# Shaping a nanobody against a DUF995 domain

This site on a DUF995 domain-containing protein from Alphaproteobacteria poses a mixed chemical problem. Its strands present aromatic and aliphatic side chains among polar and charged ones, so a binder must cover greasy surface without leaving polar groups unpaired.

Target sequence: MRKTLLTAIAAMAIATTFALADADVMASRYGNTTVSTDAKGAQTKVYYNADHTFTWKSGDTGGKGTWKVENGKICLTYEGTLPAGFTNPFCAPVVERKVGDNWSVGEGDNKRTVTVVKGIQ

Starting nanobody: QVQLQESGGGLVQAGGSLRLSCAASGTIFSINYAGWYRQAPGKERELVAGITNVGSTNYADSVKGRFTISRDNAKNTVYLQMNSLKPEDTAVYYCAVYEWDPDVPPYFLDYWGQGTQVTVSS

Structure prediction before any mutation:
């Protein structure tokens, strides 16, 4: 919206309020830890921050980058070197989660269980 | 579950063209990256071209300017247009798709087709 239009559009402020009332789908992640666990019990932890950064850890490895949500998709841009053939960003449908939720990604031997735990762990 | 079917391979003379297709079945929302790989006899499998769900592409140096990867999300299909083919392009070509999830950032679930033969005669 151009600055010259902001003072003339009181109805637009109401519409903007409705967009903000649909809430930040990622808010429950901030200050908390998303933990995934593979079939052997190995864990990966992801930390999403309100400033649109993220970090992750798995054993002795880790990484970081930025994220955004647009049109129902979350997209991550990894910092650093990607495996050959892979190019930022990486996108998937975003699903709102709460502390204590449990879900799965992958199938069969590749299945991982995921939860959000309170606090930085 | 993602299942892949390649088609479009065959025998072609040097300088010719082929168009490979890879039809993926399963949920379209789980496919973040798709690629074409090739393996010639006695050689390791190598990346030829890749494409993300937002349309970003990358190519092996050996095929830049000759090959074009594209995708049709409505048909859940990935294509490789191969022009100016050379005998060195002779290989089995494999389609691969990668499922990625934001809650396990370093992890990719890869699914592969069975391959389609491309043979370029001199």
């Amino acid at each position: 919206m151009r600055k010259t239009l902001l003072t003339a559009i009181a109805a637009m402020a109401i519409a903007t309020t409705f967009a903000l009332a649909d809430a930040d789908v990622m808010a429950s992640r901030y200050g908390n830890t998303t933990v995934s666990t593979d079939a052997k019990g190995a864990q990966t932890k992801v930390y999403y921050n309100a400033d649109h950064t993220f970090t992750w850890k798995s054993g002795d490895t880790g990484g970081k980058g930025t994220w955004k949500v647009e049109n129902g998709k979350i997209c991550l841009t990894y910092e650093g070197t990607l495996p050959a053939g892979f190019t930022n960003p990486f996108c998937a449908p975003v699903v709102e989660r709460k502390v204590g939720d449990n879900w799965s990604v992958g199938e069969g031997d590749n299945k991982r269980t995921v939860t959000v735990v309170k606090g930085i762990q | 579950q993602v299942q892949l079917q390649e088609s479009g391979g065959g025998l072609v003379q040097a300088g010719g063209s082929l168009r490979l297709s890879c039809a993926a079945s399963g949920t379209i929302f789980s496919i973040n990256y798709a690629g074409w790989y090739r393996q010639a006899p006695g050689k390791e499998r190598e990346l030829v071209a890749g494409i993300t769900n937002v349309g970003s592409t990358n190519y092996a140096d050996s095929v830049k300017g000759r090959f074009t990867i594209s995708r049709d999300n409505a048909k859940n299909t990935v294509y490789l247009q191969m022009n100016s083919l050379k005998p060195e392009d002779t290989a089995v070509y494999y389609c691969a798709v990668y499922e990625w999830d934001p809650d396990v950032p370093p992890y990719f679930l890869d699914y592969w087709g069975q391959g389609t033969q491309v043979t370029v005669s001199s």

All structures here are modeled, so every effect on binding is a prediction, not a measurement. Numbering runs sequentially along each chain, without an antibody scheme. Each design modifies the best one so far, called the template, and is compared with it.

## The CDR3 loop and the target's strands

The first design combines Asn32Ser, Tyr98Thr and Asp103His. On the target, Asn32 grazes Phe90 and Cys91, Tyr98 rests on Phe86, and Asp103 forms a salt bridge with Arg29 beside Thr34, Trp103 and Val114. It ranks far lower, with no reliable pose. Losing the charge pair is a plausible cause, though the other replacements could contribute.

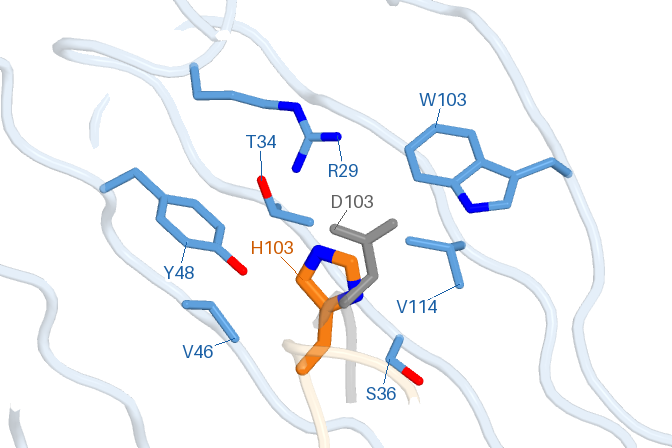
Asp103His near target Arg29, Thr34 and Trp103, with the old side chain gray, the new one orange and target residues blue. These views use one predicted model apiece and draw its polar contacts as dashes; the text counts only contacts that most of the models share.

Next come Tyr98Trp, Trp100Phe and Pro102Val. Tyr98 contacts target Phe86; Trp100 lies against target Leu76 and residues 90–92, hydrogen-bonding to Tyr78; Pro102 touches target Ile74 and bonds through its backbone to Tyr48. The rank hardly moves. Phe100 loses the hydrogen bond but keeps the packing, while Trp98 and Val102 preserve their predecessors' contacts, suggesting these hydrophobic substitutes suffice.

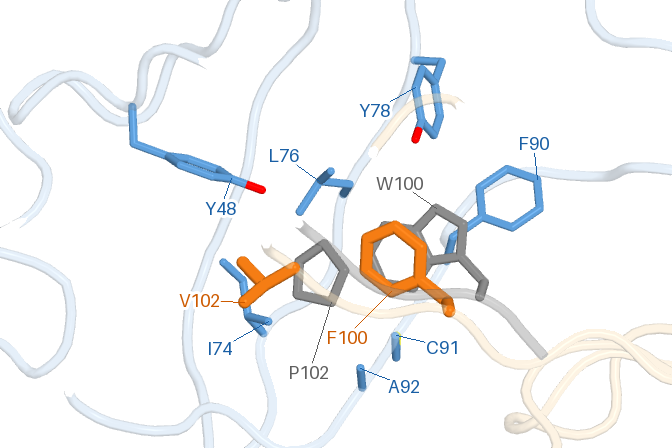
Trp100Phe and Pro102Val with target Tyr48, Ile74, Leu76, Tyr78 and Phe90.

Asp103Glu and Pro105Asn alter the partner of target Arg29 and a proline nestled against target Val46, Trp56 and Tyr78. By the model, this design is far less likely to bind, and its placement is uncertain. Glutamate keeps the charge but may be too long, or asparagine may be too polar for those neighbors.

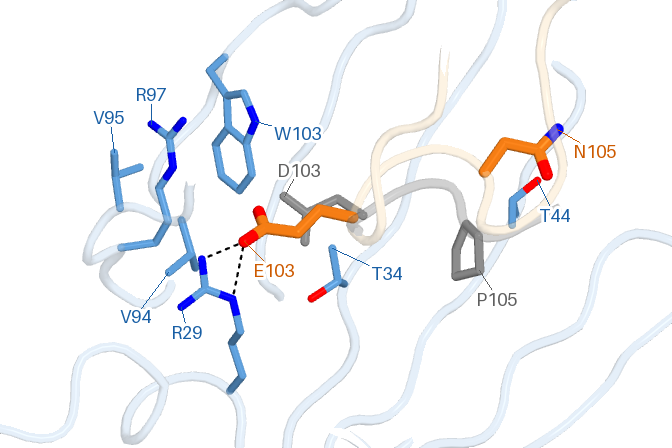
Asp103Glu and Pro105Asn with target Arg29, Thr34, Thr44 and Trp103.

## Around the target's Phe86

Tyr33Ile and Tyr98Arg remove rings that both touch target Phe86, with Tyr33 also covering Gly85. Predicted binding is about unchanged. Ile33 still reaches Phe86, while Arg98 finds no lasting partner, so neither ring seems essential.

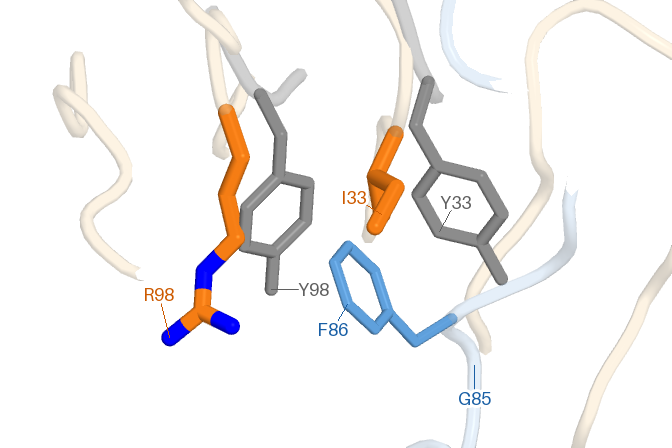
Tyr33Ile and Tyr98Arg beside target Gly85 and Phe86.

Phe29Trp changes the ring resting on target Pro93, and Tyr33Gly removes the one over target Gly85 and Phe86. The design ranks level with the template. Neither new residue holds a steady contact, suggesting that these CDR1 contacts contribute little here.

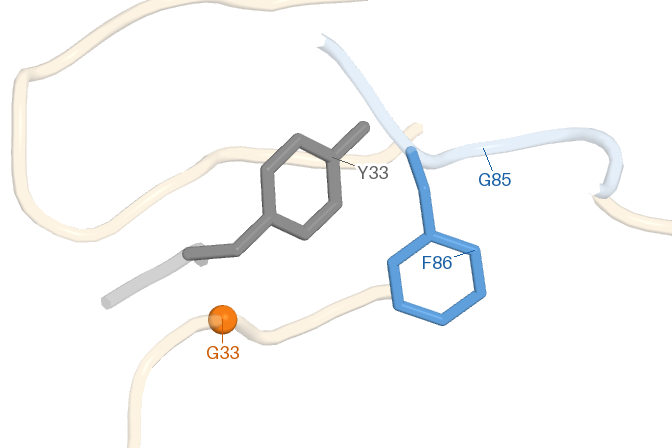
Tyr33Gly beside target Gly85 and Phe86.

## The hydrophobic patch and its borders

Thr52Ser trims a residue that only brushes target Thr87, while Trp100Phe shrinks the ring against target Leu76, Tyr78 and residues 90–92. The pair is predicted to improve binding and becomes the template. Phe100 packs against all those residues, and binder Tyr107 takes over target Phe86 and Phe90 from Phe108. The smaller ring may let CDR3 settle differently, but it brought no gain with its earlier companions, so credit remains uncertain.

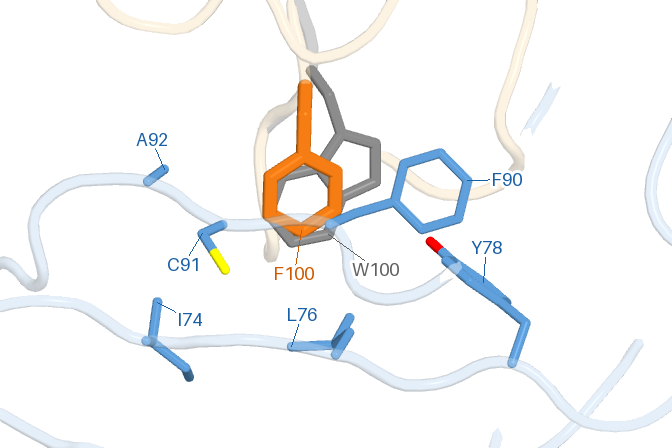
Trp100Phe among target Leu76, Tyr78, Phe90, Cys91 and Ala92.

Val104Ile and Tyr107His follow. In the new template, Val104 touches target Arg112, and Tyr107 lies against target Tyr78, Leu82, Pro83, Phe86 and Phe90. This design ranks higher and is carried forward. Ile104 spans target Ser36, Val105 and Arg112; His107 hydrogen-bonds to target Thr44 and packs on Arg112; binder Phe108 returns to Phe86 and Phe90. Fuller packing and a new polar partner could both contribute.

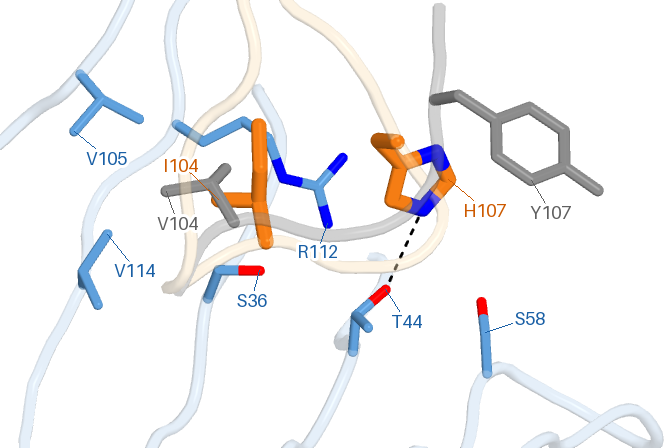
Tyr107His and Val104Ile near target Ser36, Thr44, Val105 and Arg112, with the old binder laid onto the new pose.

The next design carries Asn32Gln, Pro105Ala and Asp110Glu. Asn32 touches target Phe90, Pro105 sits on target Val46, Trp56 and Tyr78, and Asp110 makes a backbone hydrogen bond with target Asn110. Together they are expected to help, and the template takes all three. Gln32 packs on target Phe86 and Phe90 and bonds to the backbone of Thr87 and Pro89, while binder Asn53 gains a bond to Thr87. Ala105 and Glu110 make only faint contact, so glutamine's longer reach is the likeliest explanation, though it is not tested alone.

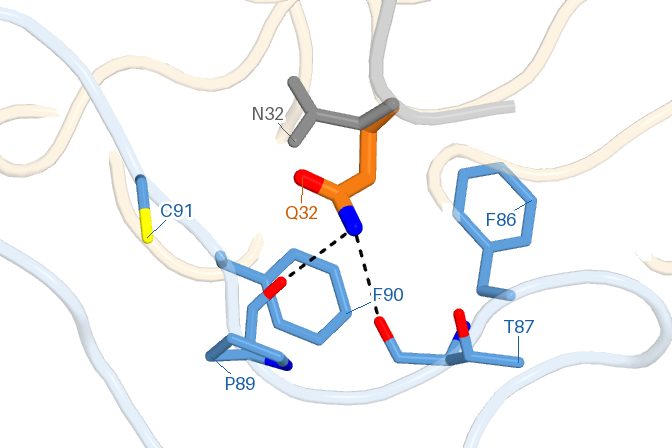
Asn32Gln with target Phe86, Thr87, Pro89 and Phe90.

## The flanks of the interface

Ile28Gly removes a side chain with no steady target contact, and Leu109Ile reshapes one resting on target Val105. The result ranks lower. Ile109 keeps its contact, but binder Phe29, Ser30 and Gln32 lose packing on target Pro93, Ala92 and Phe86, respectively. Glycine may loosen CDR1.

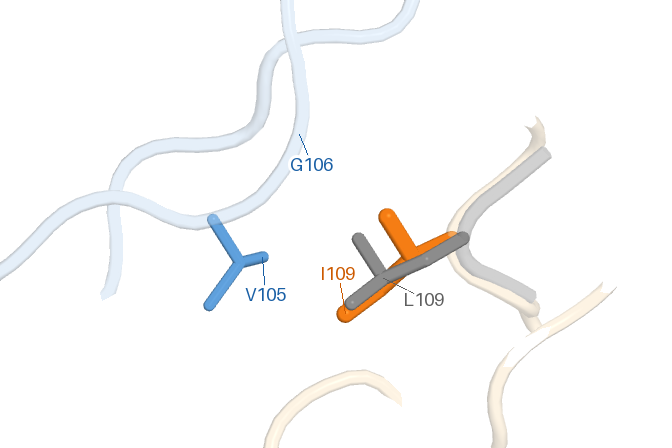
Leu109Ile beside target Val105 and Gly106.

Gln32Met, Asp103Gln and Ile104Glu change the residues that bond to the target's Thr87 and Pro89, pair with its Arg29, and cover its Ser36, Val105 and Arg112. They are predicted to impair binding severely, leaving no dependable pose. Methionine cannot reproduce the amide's bonds, glutamine lacks aspartate's charge, and glutamate puts charge beside a valine. Any of these could matter.

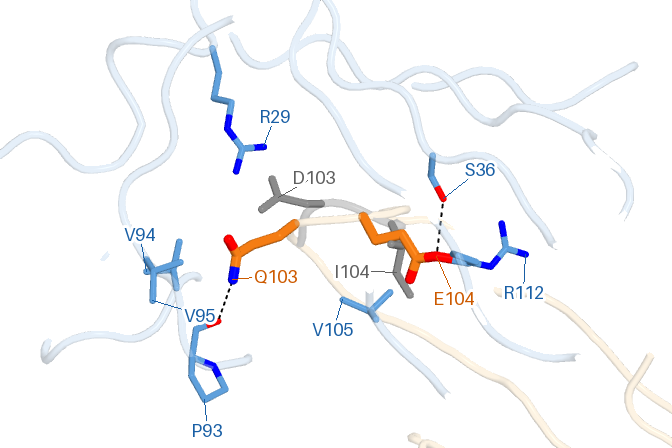
Asp103Gln and Ile104Glu with target Arg29, Ser36, Val105 and Arg112.

## The target's 85–90 stretch and the neighboring strands

Tyr33Glu and Phe108Tyr add polarity where Tyr33 covers target Gly85 and Phe86 and Phe108 covers target Phe86 and Phe90. The model makes this design less likely to bind. Both new residues retain only Phe86, and binder Asn53 loses its bond to target Thr87. Since glycine is tolerated at 33, the added charge or the hydroxyl at 108 seems more suspect than the missing ring.

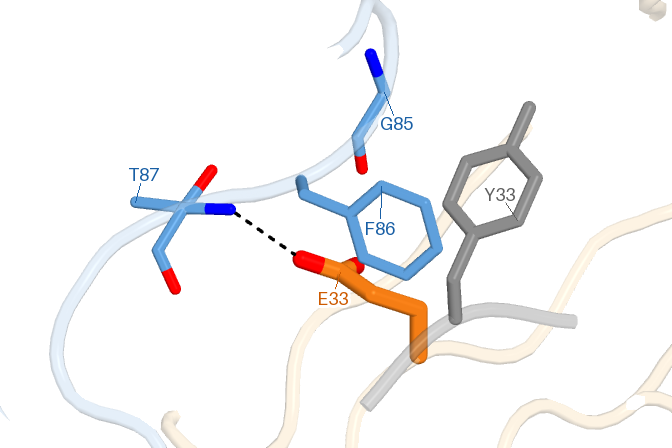
Tyr33Glu beside target Gly85, Phe86 and Thr87.

Tyr33Phe, Asn53Val and Tyr98Phe remove polar groups. Both tyrosines touch target Phe86, and Asn53 hydrogen-bonds to target Thr87 and the Pro89 backbone. This combination is expected to hurt. Phe33 keeps its packing, but Val53 and Phe98 make no steady contact, and binder Gln32 and Val54 also lose hold of Thr87. A broadly weakened grip on this loop may be responsible.

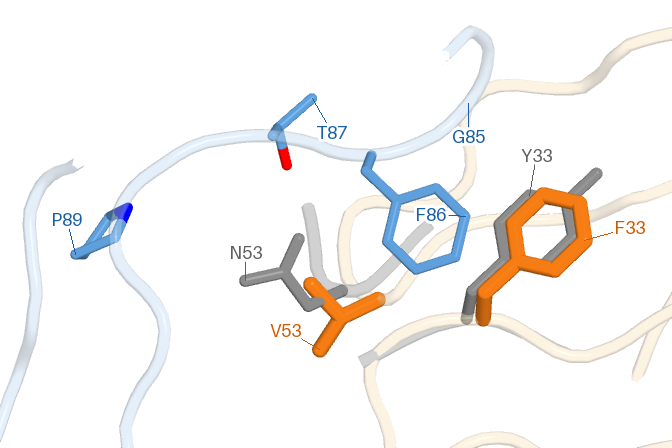
Tyr33Phe and Asn53Val with target Gly85, Phe86, Thr87 and Pro89.

Back in CDR3 come Phe100Leu, Pro102Ile and Pro106Asn. The old residues contact target Leu76 and residues 90–92, Tyr48 and Ile74, and Trp56 and Tyr78, respectively. The design ranks much lower. Leu100 and Ile102 keep their partners, but Asn106 loses Tyr78, and binder Gln32 loses its bonds to target Thr87 and Pro89. Removing an aromatic ring and two prolines may cost shape fit and rigidity, though the contacts hardly explain so large a drop.

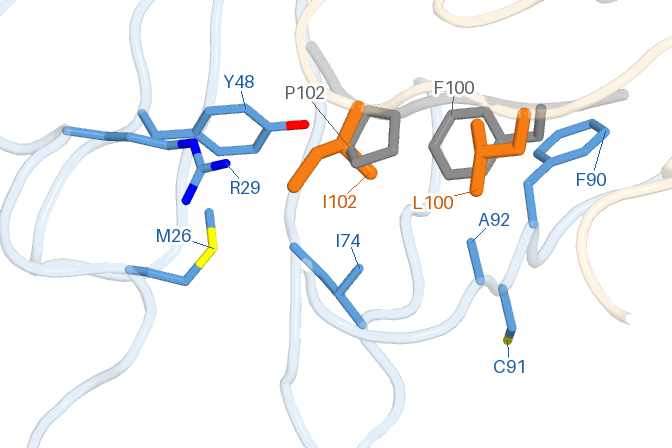
Phe100Leu and Pro102Ile with target Met26, Tyr48, Ile74 and Phe90.

Gln32Val and Tyr33Ser shorten the residues engaging target Phe86, Thr87, Pro89 and Phe90, and target Gly85 and Phe86, respectively. Little change in binding is predicted. Val32 keeps only Phe90, while Ser33 touches Phe86 and bonds to the Gly85 backbone. That bond may compensate, or glutamine's bonds may matter less than they appear to.

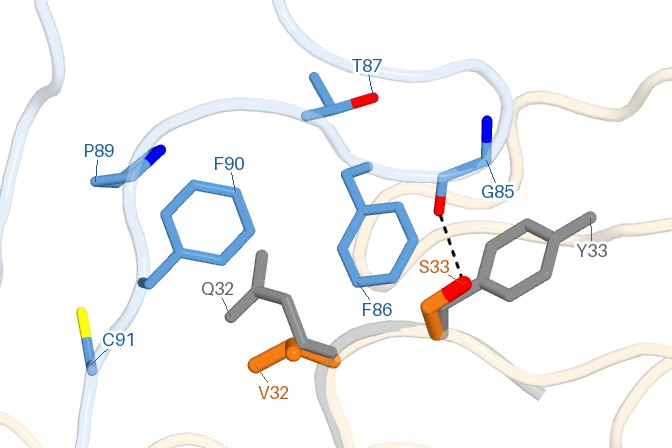
Gln32Val and Tyr33Ser with target Gly85, Phe86, Thr87 and Phe90.

Ser52Gly, Val54Ile and Leu109Ile change residues that skim target Gly85 and Thr87, rest on target Thr87, and touch target Val105, respectively. The ranking stays about the same. Both isoleucines keep their partners, and binder Asn53's hydrogen bonds disappear without evident cost. Tolerance of Ile109 here points toward Ile28Gly as the earlier liability.

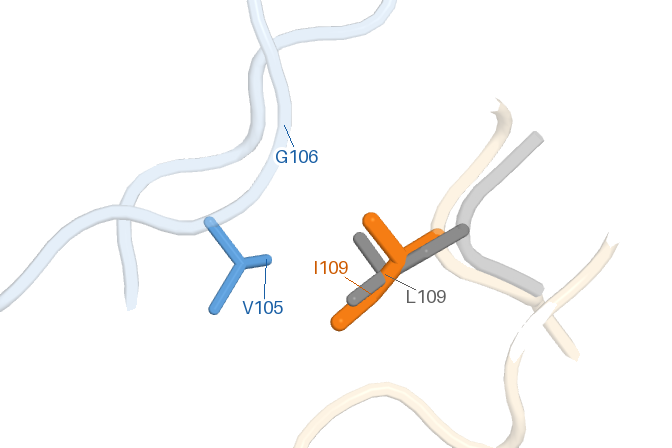
Leu109Ile next to target Val105 and Gly106.

## What this target asks of a binder

The best design carries Asn32Gln, Thr52Ser, Trp100Phe, Val104Ile, Pro105Ala, Tyr107His and Asp110Glu. It ranks far above the start, with a confidently modeled interface.

Final nanobody: QVQLQESGGGLVQAGGSLRLSCAASGTIFSIQYAGWYRQAPGKERELVAGISNVGSTNYADSVKGRFTISRDNAKNTVYLQMNSLKPEDTAVYYCAVYEFDPDIAPHFLEYWGQGTQVTVSS

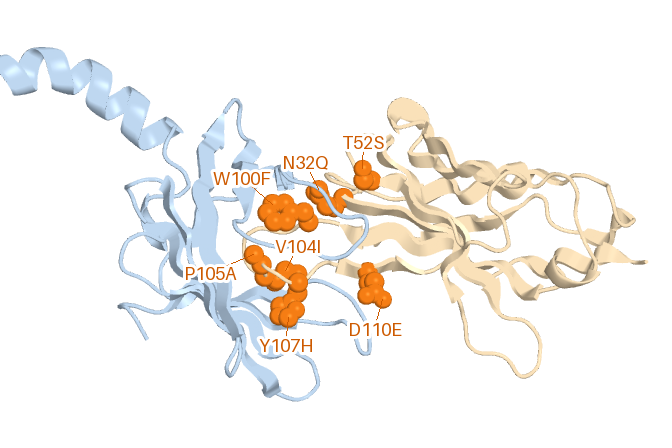
The whole final complex, with the target pale blue, the binder pale orange and side chains that differ from the start as orange spheres.

The predictions favor an interface carried by CDR3. They keep Asp103 opposite target Arg29, an aromatic ring at 100 against target Leu76 and Phe90, and hydrophobic Ile104 over target Val105. They also favor Pro106 on target Trp56 and Tyr78, His107 bonding to target Thr44, and Phe108 on target Phe86 and Phe90. Proline or alanine suits binder position 105. Gln32 and Asn53 supply hydrogen bonds to the target's loop, though neither set appears indispensable, and positions 33 and 98 accept varied side chains.

The predictions discourage replacing Asp103, even with glutamate, and putting asparagine at binder positions 105 or 106, glutamate at 33 or 104, tyrosine at 108, or glycine at 28. Each warning comes from combined replacements, with Asp103 the best supported because every design that changes it loses a reliable pose.